Researcher: The target is an L,D-TPase catalytic domain-containing protein from Hyphomicrobiales: MVKLSAVPARPLMPALAAGLVLAACVATPPVEPPVVETPVVEAPVKPLSYLPDDTADDPRDFNLVGDQLPPEPFRRAEIDYPTDEPPGTVIIDTGEKHLYLVEEDGRALRYSVGVGREGFAWKGTVAIGSRQKWPRWFPPKEMIAREAARGHNIPEMMEGQIGNPLGARALYLYDGPKDTLFRIHGTFEPKSIGTNASSGCIRMANADVMDLYERVGVGTRVVVR

The starting nanobody, numbered sequentially along its chain, is: EVQLVESGGGLVQPGGSLRLSCAASGRTSGIYFMGWFRQAPGKGRELVASILSSSGLTYYPDSVEGRFTISRDNAKRMVYLQMNSLRAEDTAVYYCAAAFLLPDEILVFYWGQGTQVTVSS

Co-folded model of the target and the binder:
Amino acid sequence: MVKLSAVPARPLMPALAAGLVLAACVATPPVEPPVVETPVVEAPVKPLSYLPDDTADDPRDFNLVGDQLPPEPFRRAEIDYPTDEPPGTVIIDTGEKHLYLVEEDGRALRYSVGVGREGFAWKGTVAIGSRQKWPRWFPPKEMIAREAARGHNIPEMMEGQIGNPLGARALYLYDGPKDTLFRIHGTFEPKSIGTNASSGCIRMANADVMDLYERVGVGTRVVVR
Amino acid sequence: EVQLVESGGGLVQPGGSLRLSCAASGRTSGIYFMGWFRQAPGKGRELVASILSSSGLTYYPDSVEGRFTISRDNAKRMVYLQMNSLRAEDTAVYYCAAAFLLPDEILVFYWGQGTQVTVSS
Repeated sequence: MVKLSAVPARPLMPALAAGLVLAACVATPPVEPPVVETPVVEAPVKPLSYLPDDTADDPRDFNLVGDQLPPEPFRRAEIDYPTDEPPGTVIIDTGEKHLYLVEEDGRALRYSVGVGREGFAWKGTVAIGSRQKWPRWFPPKEMIAREAARGHNIPEMMEGQIGNPLGARALYLYDGPKDTLFRIHGTFEPKSIGTNASSGCIRMANADVMDLYERVGVGTRVVVR
Repeated sequence: EVQLVESGGGLVQPGGSLRLSCAASGRTSGIYFMGWFRQAPGKGRELVASILSSSGLTYYPDSVEGRFTISRDNAKRMVYLQMNSLRAEDTAVYYCAAAFLLPDEILVFYWGQGTQVTVSS
């Protein structure tokens, strides 16, 4: 086993997750678990700035520009998006690999996402029940055991840091009081956005999940289509 | 399979410097990041520096920020740790590590054998 940091001797809450999660989507419930640029307008889509303007509190946030941005066709944009969902709702379209934050006046902020091949097969409505900046990553215990039998070392936990599989932010999805074990989270591999190569969770480039994180909160309605 | 060999450890006085080297061989394509970890007696193994393969982004915990620098030479398949202003609490076995990111975003680590760094007056 590889422990990526010395964790103080605090009891780690048992966050036994159901074995539904295929990989990096299993995280303990964290309890308790912009500069406006001149729009580069191509027809109806208004691109949005990726320059962070308020990241001084956490030096890890300063390194999430440049090569960590989504590739050009997958950059976030404000679009026309008529819907019956109220402003503030997050809509995830797994087929299109888009996440929409509904705004006023038939508009939405569109982000690109990665979705695993075995997939986010579930459709329906959940809510953000918890969220974390620089989340700890806890791999599934059965994966740790299986890979150890093959001579591979998977750490029991990785602190929130550059290289963490959950990236810079995680939004934890709940169905009422129940942790669904599904997450919207970042990645340090933004070239995987827009593909089916990711896990069963919803993966976003770090710059996009950081932007979304500041626009949503606990209780936000999330509709998965 | 990747193989990692560290060198450069030794005994140094407080305030001194050391440069650790890590030679990577075997399967090095697909490495997600390289890093240096240390383990003091009776303590767990902790990360002290890492560098992402794709972007070159580096990370340091507060305990070594400003004193340690990770760098790489991709042509020689080498990763280095420059350690300056060493303190007694930096005494540990230092390990080079290579992490691979599996398709389901599971990290798998491969380790070198470690090199001892002792900071003593």

Modeller: Every structure and outcome here comes from prediction, and none is a laboratory measurement.

Researcher: How does Y32H fare against the starting design?

Modeller: It is predicted to fare better. In CDR1, histidine keeps tyrosine's hydrogen bond to the backbone of target G163 and its packing against G163 and E189. It adds contact with target F188 and a hydrogen bond to E189, which binder L101 now also touches. The smaller ring may place its polar atoms more suitably. Y32H becomes the template.

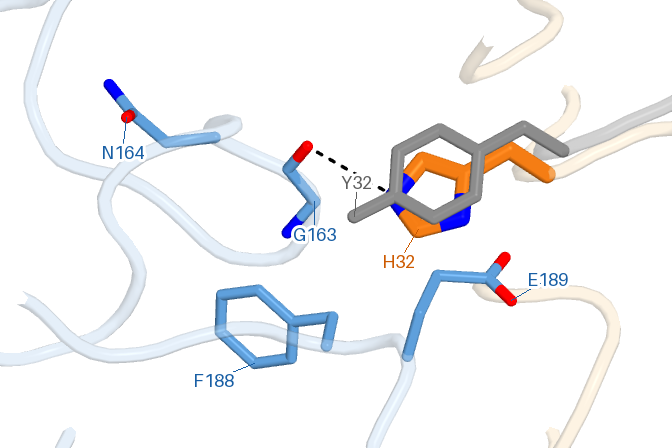
Y32H near target G163, F188 and E189, with the old side chain gray, the new one orange and target residues blue. Dashes in these pictures mark polar contacts in a single prediction; the text counts only contacts that most of the models share.

Researcher: Does L101A/D104F compromise binding relative to that template?

Modeller: Yes, severely, according to the prediction. In CDR3, L101 rests against target P165 and E189, whereas alanine only grazes E189. Phenylalanine lies against target S199 but cannot make aspartate's hydrogen bond to its backbone. Binder H32 also loses its bond to E189. Either replacement could be responsible.

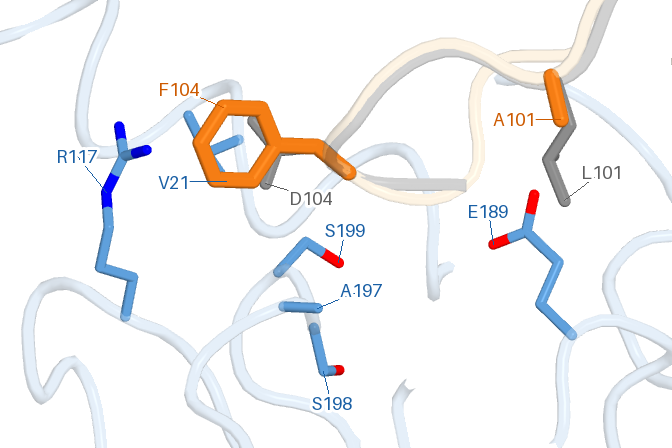
L101A/D104F near target E189, S198 and S199, with the old binder laid onto the new pose.

Researcher: Would I regret ordering L101N?

Modeller: Probably, as predicted binding gets worse. Asparagine gains a hydrogen bond to target E189 but leaves P165, and binder H32 loses its bond to the target's G163 backbone. The new polar contact seems a poor trade for leucine's nonpolar fit.

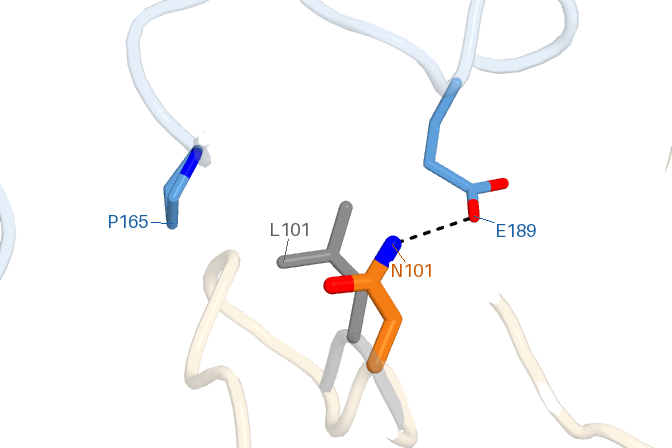
L101N beside target P165 and E189.

Researcher: Is L101Y/D104E good or bad for binding?

Modeller: Very bad, in the model. Tyrosine still meets target P165 and E189, but the longer glutamate touches S199 without aspartate's backbone hydrogen bond. The pose shifts, parting binder L52 from target F188, and binder E105 from P165 and H185. Both side chains grow, so either might push the loop out of place.

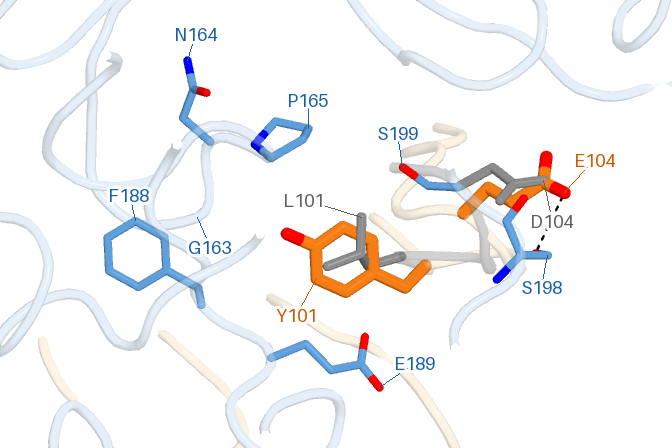
L101Y/D104E near target P165, E189, S198 and S199.

Researcher: Is H32R/S55L predicted to bind more strongly?

Modeller: No, it appears to bind far more weakly. In the template, H32 hydrogen-bonds to target G163 and E189, and S55 in CDR2 sits against target D67. The mutant has no reliable placement on the target, so there are no new contacts to interpret or to separate the replacements.

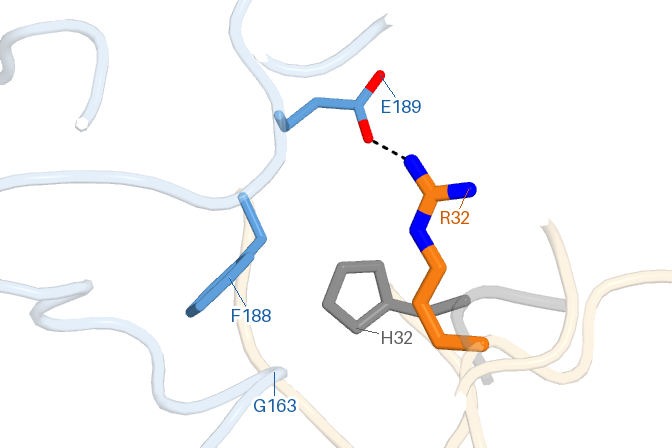
H32R with target G163, F188 and E189.

Researcher: How does L101Y alone compare with the template?

Modeller: It is predicted to do worse. Tyrosine keeps target E189 but loses P165, and binder H32 comes away from target G163. New backbone hydrogen bonds from binder D104 to target S198 and S199 apparently don't compensate. Asparagine also cost the H32 bond to G163, which suggests that leucine's size and nonpolar shape help seat the neighbouring loop.

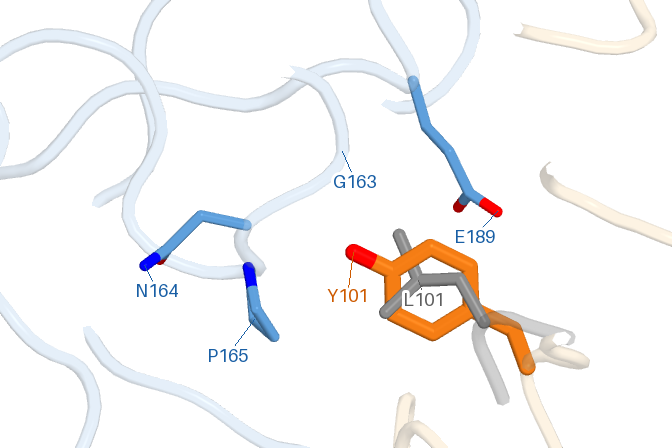
L101Y near target G163, P165 and E189.

Researcher: Does D104W compromise binding?

Modeller: Yes, the predicted loss is large. Aspartate hydrogen-bonds to the backbone of target S199, while with tryptophan the binder finds no dependable pose. A bulky ring may not fit where a short acceptor sits, though that is only an inference.

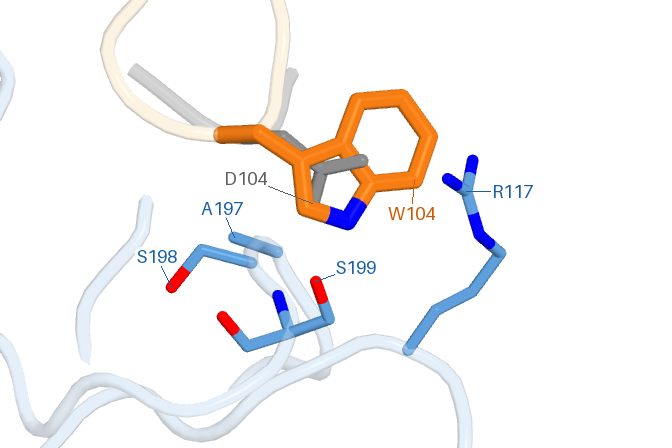
D104W laid onto the earlier design's pose, near target R117, S198 and S199.

Researcher: Is S50V/D104N an order I'd regret?

Modeller: Probably, since it is expected to bind less well. At CDR2 position 50, valine only brushes target I162, as serine does. Asparagine loses the bond to the target's S199 backbone and hardly reaches S198, while binder I106 loses target E147. Aspartate's charge may matter as well as its size, but the valine could share the blame.

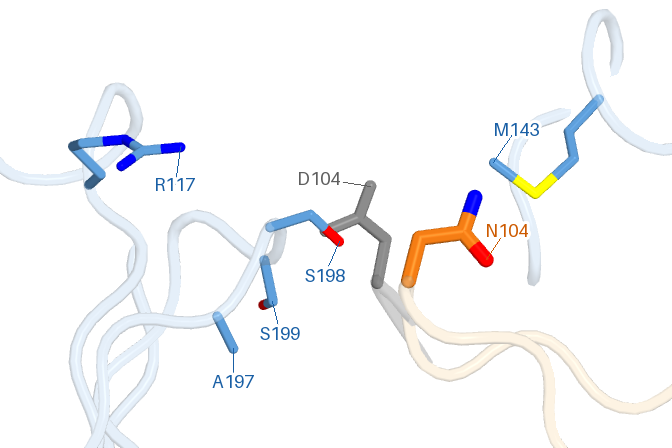
D104N near target R117, S198 and S199.

Researcher: Good or bad for binding: F33L/E105M?

Modeller: Good, by prediction. In CDR1, leucine keeps target G163 and trades phenylalanine's M158 contact for I162. In CDR3, methionine gives up glutamate's salt bridge with target R203 but stays against P165 and H185. Binder D104 gains a backbone hydrogen bond to target S198, while binder H32 loses F188 and E189.

A flexible nonpolar chain may suit the proline and histidine rings, and costs less than a charge to remove from water. Still, neither replacement can be credited alone. Both join Y32H in the template.

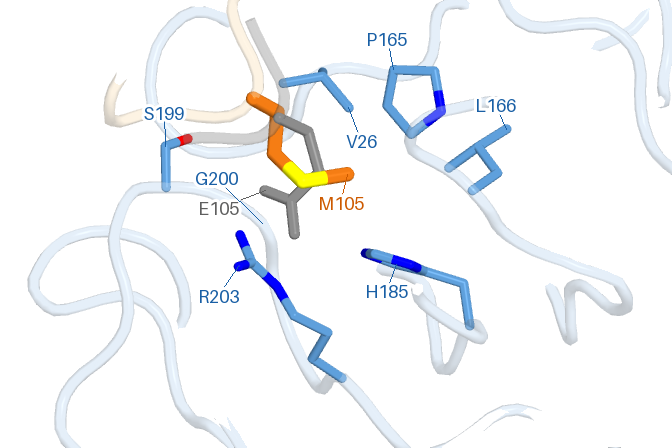
E105M near target P165, H185 and R203.

Researcher: Is S53A predicted to bind more strongly than this template?

Modeller: No, it appears comparable. Neither serine nor alanine at this CDR2 position makes lasting contact with the target, so the hydroxyl seems dispensable. The template keeps serine.

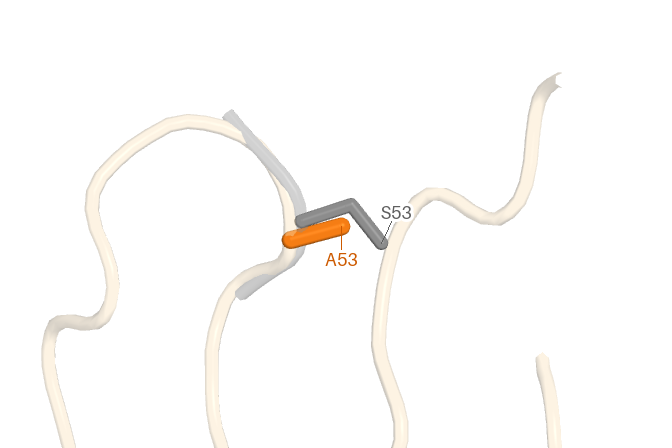
S53A, with no target residue close enough to draw.

Researcher: How does the F100I mutant fare?

Modeller: About equally, in the prediction. This position is in CDR3, but neither side chain consistently reaches the target, which probably explains the tolerance. The template keeps phenylalanine.

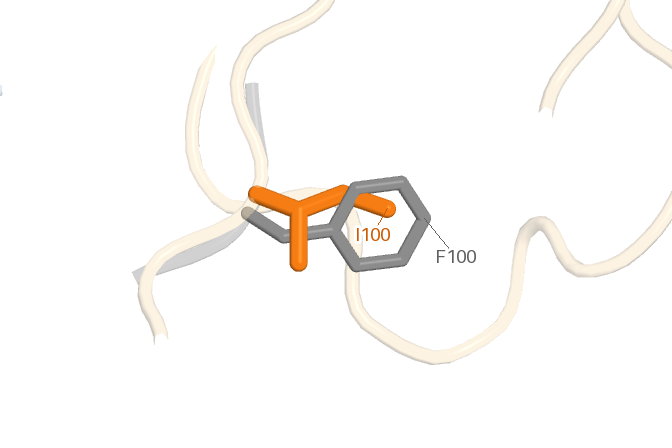
F100I, with no target residue near enough to show.

Researcher: Does L52M/S55H compromise binding?

Modeller: Yes, it is predicted to be much worse. In CDR2, methionine retains leucine's contact with target F188 and adds I162 and G163. Histidine, like serine, only skims target D67 and Q68. The contacts don't explain the decline, and touching more of the target is evidently no guarantee.

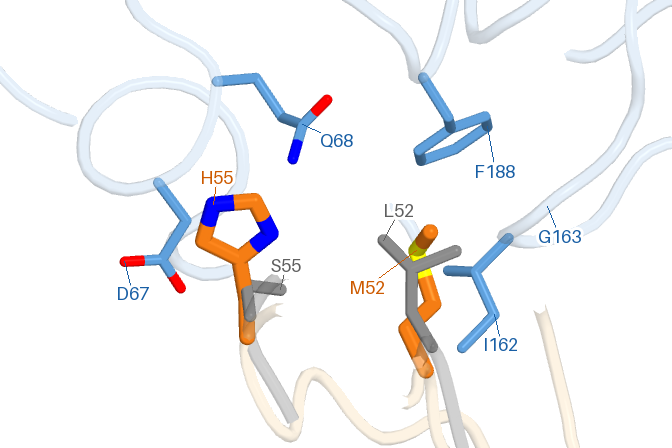
L52M/S55H near target D67, Q68, I162 and F188.

Researcher: Would I regret ordering I106T?

Modeller: Very likely, because modelled binding gets far worse. In CDR3, isoleucine lies against M143 and E147 on a target helix. Threonine keeps M143 but exchanges E147 for I154. The pose shifts, and binder M105 leaves target P165 and H185, although binder H32 regains its bond to E189. The larger, nonpolar isoleucine probably braces this stretch of the loop.

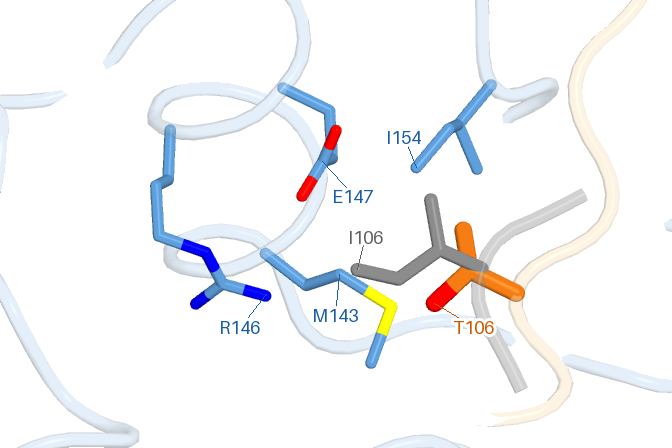
I106T among target M143, R146, E147 and I154.

Researcher: Is L33W/Y59G good or bad?

Modeller: The prediction is very bad. Tryptophan hydrogen-bonds to the backbone of target I162 but loses leucine's packing on I162 and G163. In CDR2, tyrosine spans target R60, Q161 and I162, whereas glycine scarcely meets I162. Binder M105 also loses target H185. Removing the broad ring is a plausible cause, but so is crowding by tryptophan.

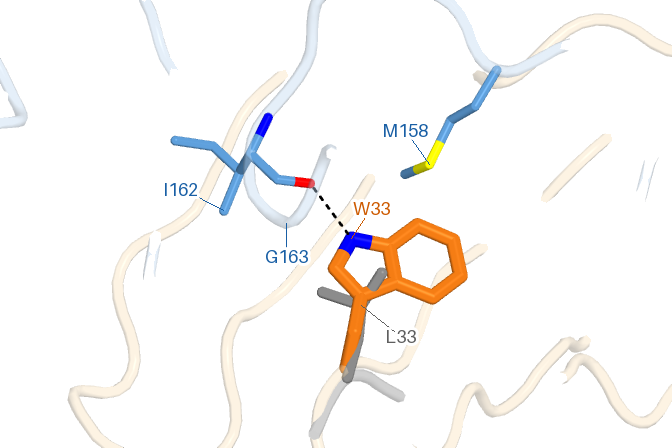
L33W near target M158, I162 and G163.

Researcher: Is S50T predicted to bind more strongly?

Modeller: No, it appears weaker. In this template serine sits against target I162, while threonine makes only glancing contact with Q161 and I162. Binder L33 loses I162 as binder L52 gains it. The extra methyl may disturb a close fit, consistent with the earlier mutant carrying the similarly branched valine.

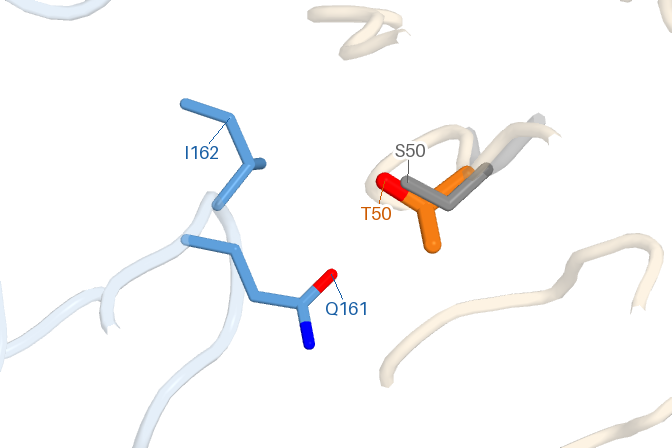
S50T beside target Q161 and I162.

Researcher: Which design is best overall?

Modeller: It is Y32H/F33L/E105M, predicted to be far better than the start, with moderate confidence in its interface: EVQLVESGGGLVQPGGSLRLSCAASGRTSGIHLMGWFRQAPGKGRELVASILSSSGLTYYPDSVEGRFTISRDNAKRMVYLQMNSLRAEDTAVYYCAAAFLLPDMILVFYWGQGTQVTVSS

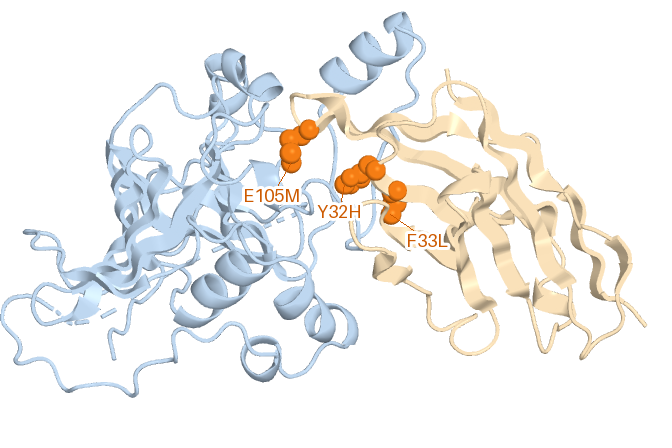
The whole final complex, with the target pale blue, the binder pale orange and side chains that differ from the start as orange spheres.

Researcher: What does this target want from a binder?

Modeller: The predictions favor a largely nonpolar CDR3 secured by backbone hydrogen bonds. Binder L101 meets target E189, M105 covers P165 and H185, and I106 rests on M143 and E147. Short, acidic D104 bonds to target S198 and S199. Binder L107 contacts target W137, M158 and P165, V108 contacts H152 and I154, and F109 pairs its backbone with N153, though those three binder positions are never varied.

In CDR1 and CDR2, the predictions favor histidine at 32, bonded to the target's G163 backbone, and small serine at 50. The best design also has L33, L57 and Y59 around target I162, and L52 against F188, with less certain individual roles. Binder positions 53 and 100 tolerate the replacements tried.

The predictions argue against asparagine or tyrosine at 101, bulk at 104, and threonine at 50 or 106. The salt bridge to target R203 appears expendable, and an extra hydrogen bond is not worth pursuing when it unsettles the surrounding packing.